The target is a head-tail adaptor protein from Psychrobacter, or possibly one domain of it, and the binder is a nanobody.

Target sequence: MVKISRGKLNTPIGILRATTTQDDYGAVISTFAQVSQTFCEWLPLSANAVIQAHTEGMTITAKLHVDLQTDINQTDQIKNLNDGQIYELITVMPVPTDNKKIIICKVSHV

Starting nanobody: EVQLVESGGGLVQAGGSLRLSCVASGITISGNVLAWYRQPPGNERDWVATILAGLLFYADSVKGRFTVSRDNAKNTLYLQMNSLEPEDTATYYCWDMNNDIWGQGTLVTVSS

Here is the predicted structure of the unmutated complex.
């Protein structure tokens, strides 16, 4: 029985986490920096799901599966390392039975 | 005080149905990401269903049998469980993922 298919984890991603530093004048600065890197399964969202979320005022652009042990928090961001695109997390759903986390996210607009 | 309170659990024969309720107080659950998890005896909590902006996500093991819904006017999350199987026996918890608050759980026992 195969509960997790590692072969489907083919998309490299960076996990970005907010950190605080001080500038030369003592002001606290909060920036996102890559704290780790892993692989995920990058999954299509159905057109119906995208439309329904949009009707409710929410934009969703991607669904990912990562290993359950992946250190990722709701307030982190994800960078797709294939194209450099950054995503904000909407939810992180642990699924222990399948040894995975399901992540719903949206592209970060600049 | 902020809390989530589950109810509706009990003993049911295989093939039966139950509806669980999760009533929120001290917070408004409208617009939040809400989930049901369950903990079978001697096992870890496992995902059942999530409601996100009107979207419904289900674990494969419950898809087609369970329905999650929300009544914003009653500040209540529901889980309708049909065609229950002995493997559905667990303590069921609701989770408000935005506030990171869990309920105390309600026990569901499905006998064969």
């Amino acid at each position: 029985m195969v509960k997790i298919s590692r072969g489907k984890l083919n998309t490299p991603i960076g996990i970005l986490r907010a950190t605080t530093t001080q500038d030369d004048y003592g002001a606290v600065i909060s920036t996102f920096a890559q704290v780790s890197q892993t692989f995920c399964e990058w999954l299509p969202l159905s057109a119906n799901a995208v439309i329904q979320a949009h009707t409710e005022g929410m934009t969703i652009t991607a669904k990912l599966h990562v290993d359950l042990q992946t250190d990722i928090n709701q307030t982190d961001q994800i960078k797709n390392l294939n194209d450099g695109q950054i995503y904000e997390l909407i939810t992180v759903m642990p699924v222990p039975t399948d040894n995975k986390k399901i992540i719903i996210c949206k592209v970060s607009h600049v | 005080e902020v809390q989530l309170v589950e109810s509706g659990g009990g003993l049911v024969q295989a093939g039966g149905s139950l509806r669980l309720s999760c009533v929120a107080s001290g917070i408004t659950i409208s617009g939040n990401v809400l989930a049901w998890y369950r903990q079978p005896p001697g096992n870890e909590r496992d995902w059942v269903a999530t409601i996100l902006a009107g979207l419904l996500f289900y674990a494969d093991s419950v898809k087609g049998r369970f329905t999650v819904s929300r009544d914003n006017a009653k500040n209540t999350l529901y889980l309708q469980m049909n065609s229950l199987e002995p493997e559905d026996t667990a303590t069921y918890y609701c989770w408000d993922m935005n506030n990171d608050i869990w309920g105390q759980g309600t026990l569901v026992t499905v006998s064969s």

Residues are numbered sequentially along each chain, without an antibody numbering scheme. All structures and binding changes here are computed predictions, unchecked by experiment.

The starting nanobody sits against the target's strands and a neighbouring helix. Its framework residue W47 lies on target M93, V95 and I102, while its Y37 and D46 hydrogen-bond to target P94 and T97. Its CDR2 loop covers target A49, Q52, M58, I90 and I104, and CDR3 reaches target M93. Each design mutates the best nanobody so far, called the parent sequence.

## Design 1: CDR2 and CDR3

T50 rests on target M93, A53 meets target M58, and W95 grazes target P94. What does T50H + A53S + W95F do?

Prediction: The modelled interaction gets much weaker, with no reliable pose. Histidine may be too bulky and polar beside the methionine, but any of the mutations could be responsible.

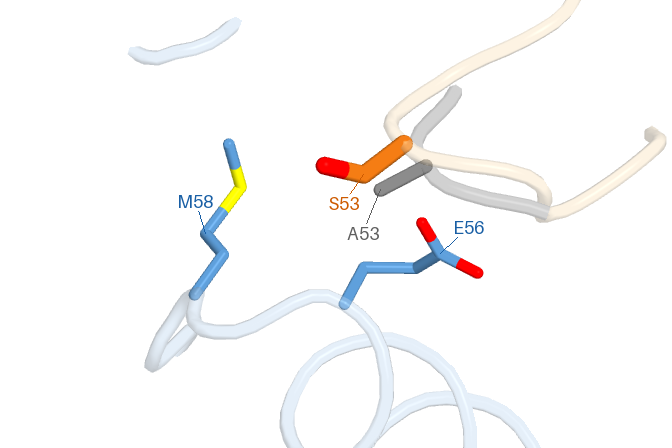
A53S near target E56 and M58, with the old side chain gray, the new one orange and target residues blue. The close-ups each come from a single predicted structure, whose polar contacts are dashed; the description keeps to bonds found in a majority of the models.

## Design 2: positions 33 and 54

V33 brushes target I90 and T91, and G54's backbone hydrogen-bonds to target Q52. How does V33I + G54Y fare?

Prediction: Predicted affinity falls sharply, and the binder's placement becomes uncertain. Glycine allows backbone shapes that tyrosine resists, which may matter in this loop.

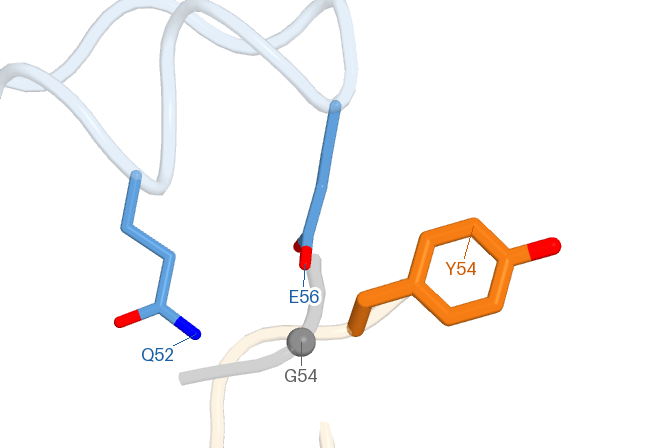
G54Y with target Q52 and E56.

## Design 3: positions 32 and 55

N32 has no lasting target contact, while L55 lies against target A49 and Q52. What follows from N32Y + L55V?

Prediction: The pair is predicted to stabilize the complex greatly, and this becomes the parent sequence. V55 adds target A53 to its contacts and binder F57 reaches target L45, though G54 loses its hydrogen bond. The shorter valine may seat CDR2 more snugly against the helix. Y32 makes no steady contact, but could help indirectly.

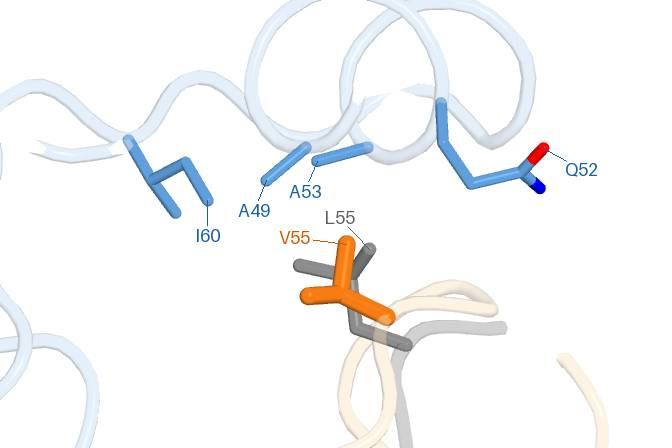
L55V with target A49, Q52, A53 and I60.

## Design 4: positions 30 and 52

S30 skims target E56, and L52 nestles among target M58, I90, T91 and I104. Does S30G + L52I matter?

Prediction: Predicted affinity holds about level, so the parent sequence stays. G30 makes no lasting contact, and I52 keeps only target M58 and I104. A similarly sized hydrocarbon appears acceptable on this greasy patch.

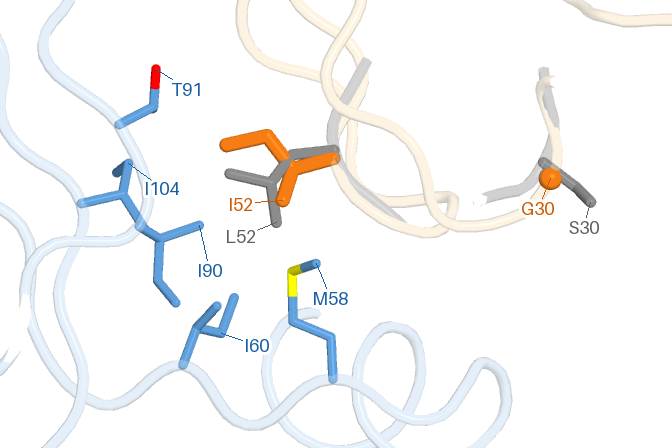
L52I and S30G with target M58, I60, I90, T91 and I104.

## Design 5: serine at 52

L52 covers that patch, and N98 just reaches target Q74. What about L52S + N98T?

Prediction: The modelled interaction weakens greatly, and no convincing pose emerges. Small, polar serine would probably leave the hydrophobic surface poorly covered.

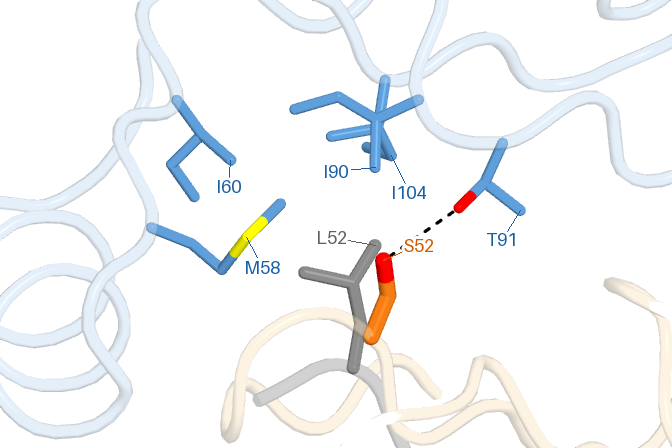
L52S with target M58, I60, I90, T91 and I104.

## Design 6: positions 54 and 57

G54 lightly touches target Q52 and E56, while F57 leans on target L45 and I104. What happens with G54P + F57L?

Prediction: Predicted affinity drops steeply, without a dependable structure. Proline restricts the backbone and leucine offers less surface than phenylalanine, so either could be the cause.

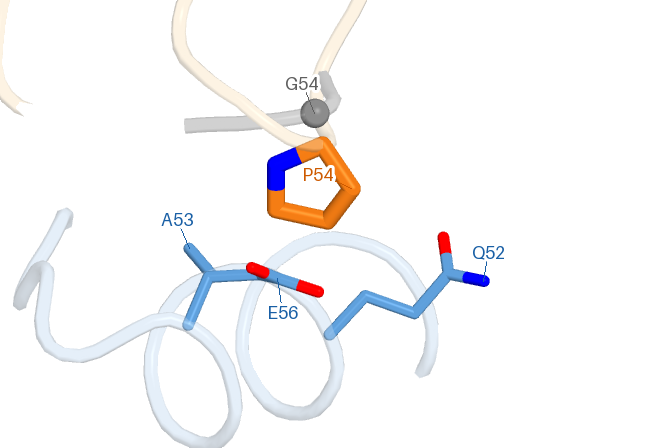
G54P with target Q52, A53 and E56.

## Design 7: the CDR2 tip

Binder A53 contacts target A53 and M58, and G54 sits by target Q52 and E56. How does A53S + G54L compare?

Prediction: These mutations are predicted to destabilize the complex severely. Yet S53 hydrogen-bonds to target E56, and L54 presses against target Q52 and E56. The added contacts don't explain the loss; strain from replacing glycine might.

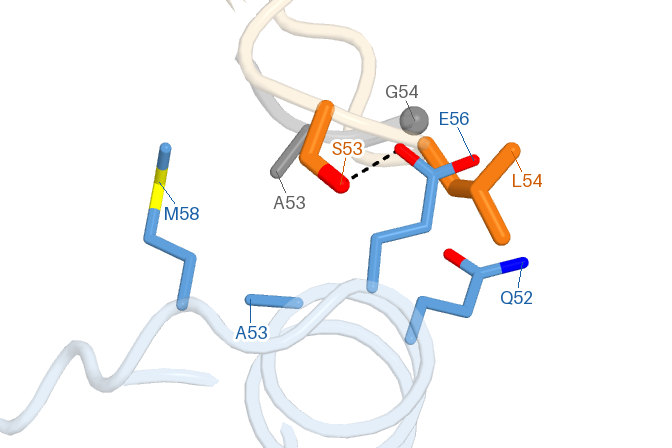
A53S and G54L with target Q52, A53, E56 and M58.

## Design 8: positions 52 and 57

L52 and F57 both touch target I104. What does L52F + F57T bring?

Prediction: The modelled interaction is far weaker, and the pose is unresolved. A ring may crowd position 52, while threonine would cover less of target L45 and I104.

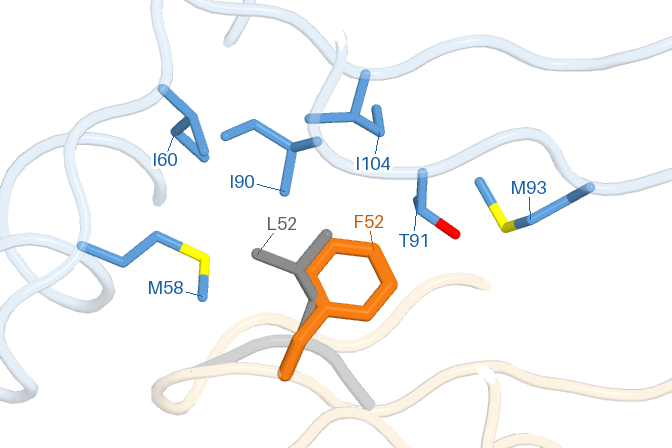
L52F overlaid on the parent's pose, with target M58, I60, I90, T91, M93 and I104.

## Design 9: within CDR3

M97 rests against target M93, and N98 grazes target Q74. Where does M97F + N98T lead?

Prediction: Predicted affinity falls. F97 spreads over target Q74 and I90 through V92, and T98 still grazes Q74, but binder W95 loses contact with target P94. The ring may displace CDR3.

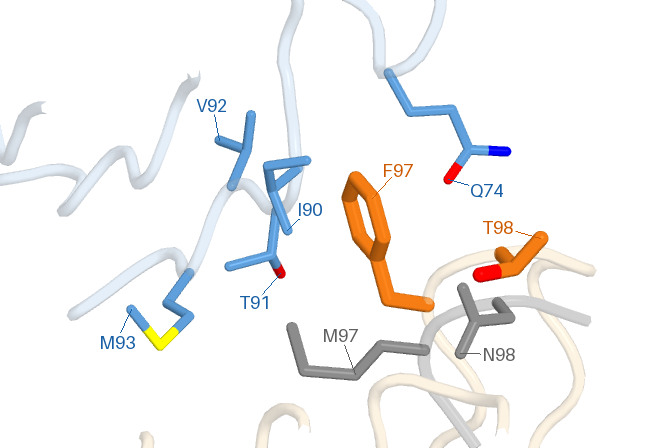
M97F and N98T with target Q74, I90, T91, V92 and M93.

## Design 10: positions 33 and 52

V33 and L52 both contact target T91. What is the effect of V33I + L52Y?

Prediction: The pair is expected to destabilize the complex strongly, leaving no trustworthy pose. Enlarging both side chains may overfill the space they share.

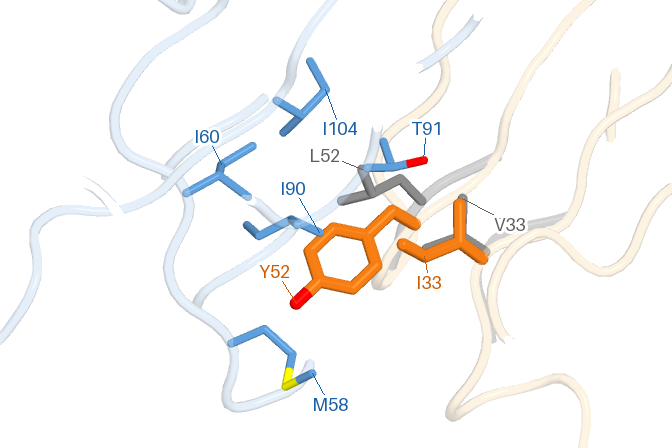
L52Y and V33I with target M58, I60, I90, T91 and I104.

## Design 11: glutamate at 52

L52 faces mostly nonpolar target residues, and N98 borders target Q74. How does L52E + N98Y do?

Prediction: The modelled interaction gets much weaker, with the docking in doubt. Burying a charge against target M58, I90 and I104 is probably costly, although N98Y may contribute.

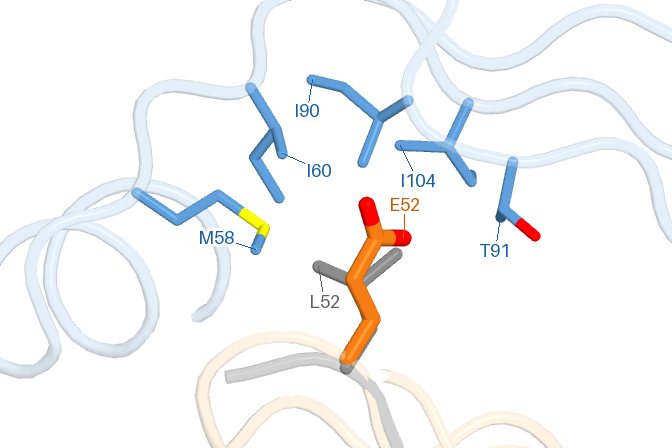
L52E overlaid on the parent's pose, with target M58, I60, I90, T91 and I104.

## Design 12: CDR1 and CDR2

G31 has no regular target partner, T50 touches target M93, and L52 sits on the hydrophobic patch. What comes of G31D + T50I + L52I?

Prediction: Predicted affinity plunges, and no clear pose forms. L52I was tolerated in design 4, which casts suspicion on the other mutations or the combination.

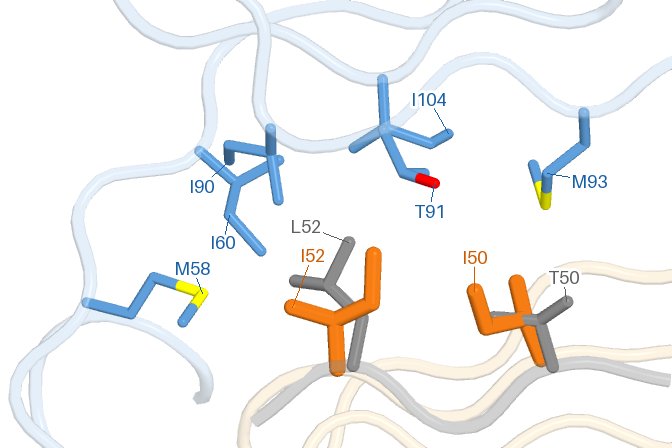
L52I and T50I with target M58, I60, I90, T91, M93 and I104.

## Design 13: positions 52 and 53

L52 and A53 both lie against target M58. What does L52Y + A53H change?

Prediction: The computed complex is far less stable. Y52 keeps target M58 and I90 but loses T91 and I104, while H53 meets target E56 and M58. Binder D46 also loses its hydrogen bond to the target's T97 backbone, suggesting that the rings shift the whole nanobody.

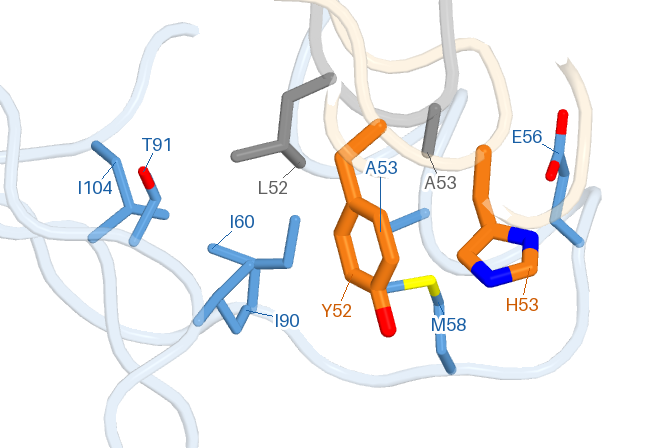
L52Y and A53H with target A53, E56, M58, I60, I90, T91 and I104.

## Design 14: positions 50, 97 and 100

T50 and M97 both rest on target M93, and D100 has no steady partner. How does T50I + M97N + D100Q turn out?

Prediction: The modelled interaction gets stronger, giving a new parent sequence. I50 covers target T91 and M93, N97 hydrogen-bonds to target T91 and the I90 backbone, and Q100 bonds to target Q74. Binder W47 replaces Y37 in bonding to the target's P94 backbone, while L52 leaves target I90 and I104. Polar groups seem to suit this strand edge, though no single mutation can take the credit.

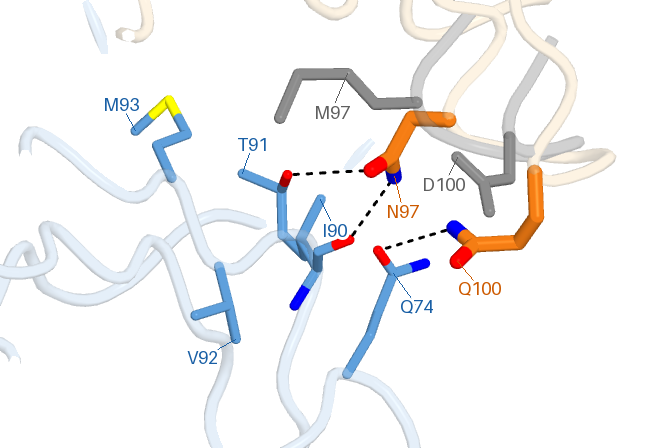
M97N and D100Q with target Q74, I90, T91, V92 and M93.

## Design 15: positions 54 and 100

G54's backbone now hydrogen-bonds to target E56, and Q100 to target Q74. What results from G54S + Q100N?

Prediction: Predicted affinity declines. S54 keeps the backbone bond, but N100 loses target Q74, probably because it is shorter. Binder R70 also gives up a salt bridge with target E56, and binder D60 nears the like-charged target D98.

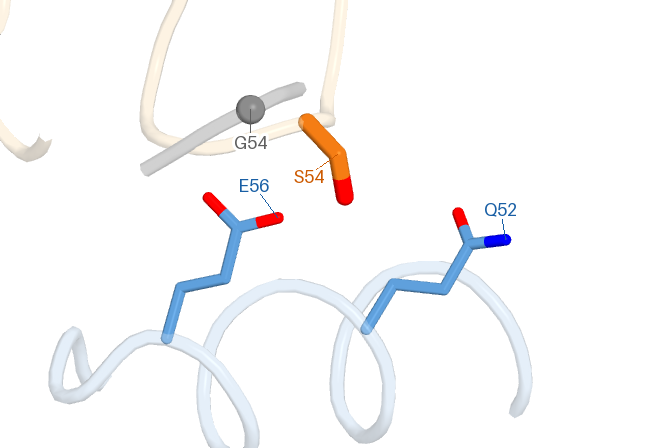
G54S with target Q52 and E56.

## Design 16: positions 97 and 100

N97 hydrogen-bonds to target I90 and T91, and Q100 to target Q74. What about N97I + Q100H?

Prediction: This is predicted to destabilize the complex greatly. I97 only skims the target, H100 finds no steady partner, and W47's backbone bond to target P94 disappears. Isoleucine's side chain cannot hydrogen-bond, which likely explains part of the loss.

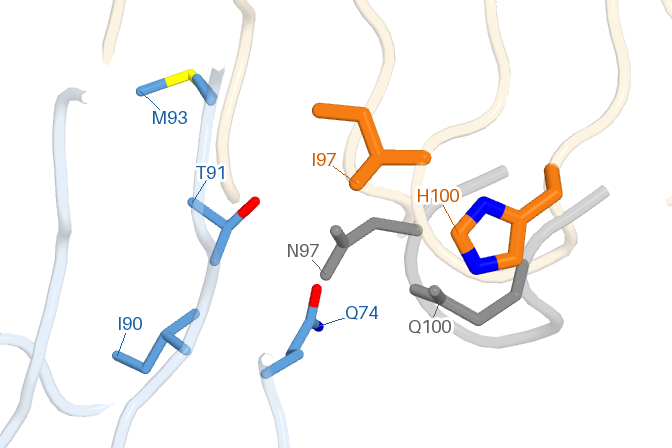
N97I and Q100H with target Q74, I90, T91 and M93.

## Design 17: revisiting 30 and 52

In this parent sequence, S30 lacks a steady contact and L52 rests on target M58. What does S30G + L52I do here?

Prediction: The modelled interaction is essentially unchanged, and neither mutation is kept. I52 trades target M58 for I104, G30 brushes target E56, and V55 reaches target I60. The exchanges apparently balance out.

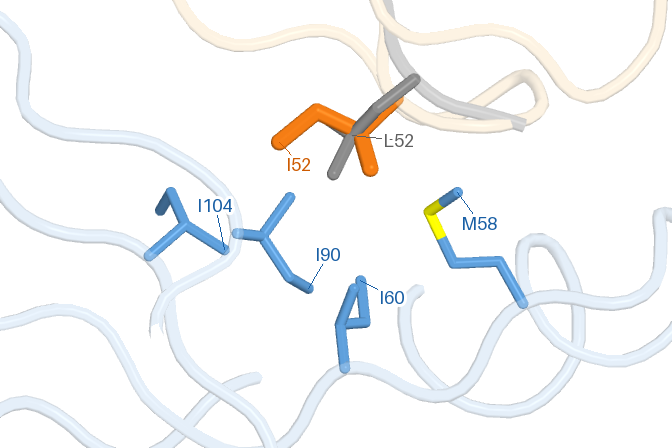
L52I with target M58, I60, I90 and I104.

## Design 18: neighbours in CDR2

L52 touches target M58, and binder A53 touches target A53 and M58. How does L52I + A53G fare?

Prediction: Predicted affinity rises, and both mutations join the parent sequence. I52 lies on target I90 and I104, G53 only skims the target, and V55 gains target I60. Since L52I was neutral alongside S30G, the glycine may supply room or flexibility that lets isoleucine settle.

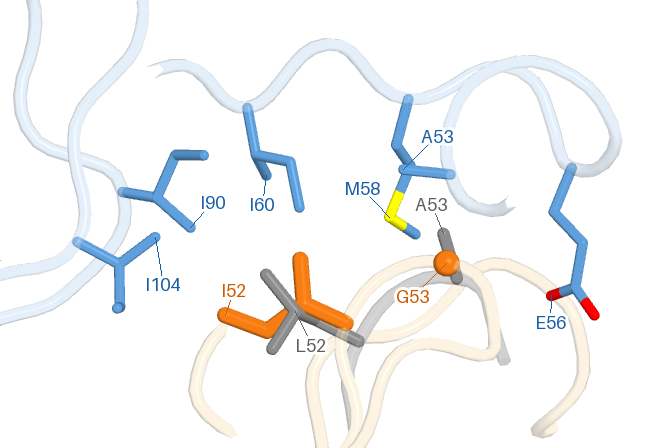
L52I and A53G with target A53, E56, M58, I60, I90 and I104.

## Design 19: positions 32 and 97

Y32 grazes target M58, and N97 hydrogen-bonds to target I90 and T91. What happens with Y32W + N97F?

Prediction: The modelled interaction becomes far weaker. W32 has no lasting contact, and F97 merely brushes target Q74. Position 97's hydrogen bonds vanish, as do Q100's bond to target Q74 and D46's to the target's T97 backbone. The ring again seems poorly suited to the strand edge.

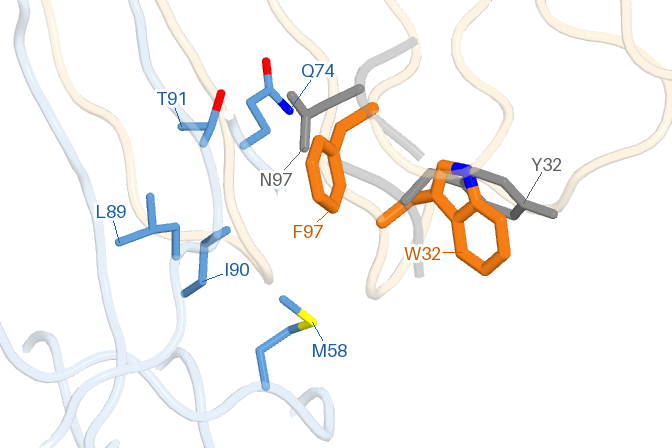
N97F and Y32W with target M58, Q74, L89, I90 and T91.

## What this target wants

Design 18 is the best overall, carrying N32Y + T50I + L52I + A53G + L55V + M97N + D100Q. Its interface is confidently modelled, and its predicted affinity is far above the starting nanobody's.

Final sequence: EVQLVESGGGLVQAGGSLRLSCVASGITISGYVLAWYRQPPGNERDWVAIIIGGVLFYADSVKGRFTVSRDNAKNTLYLQMNSLEPEDTATYYCWDNNNQIWGQGTLVTVSS

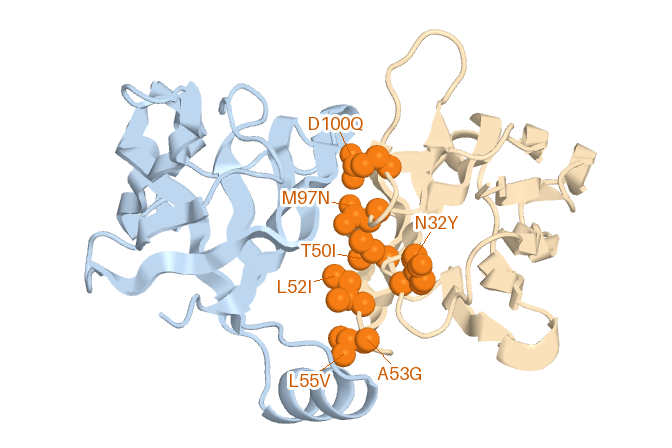
The final complex, with the target pale blue, the binder pale orange and mutated side chains as orange spheres.

The predictions favor a hydrophobic centre: binder W47 on target M93, V95 and I102, I50 on target T91 and M93, and F57 on target L45 and I104. Position 52 suits isoleucine or leucine. Against the target helix, they favor compact residues, with glycine at 53 and 54 and valine at 55.

Around that centre, they favor polar partners: binder N97 for target I90's backbone and T91, Q100 for target Q74, and D46 for target T97. Binder D60 and R70 form salt bridges with target K100 and E56.

The predictions argue against aromatic, polar or charged residues at 52, anything larger than alanine at 53, replacing G54 or F57, and trading N97 for a hydrophobic residue. Because the mutations came in groups, each preference remains an inference.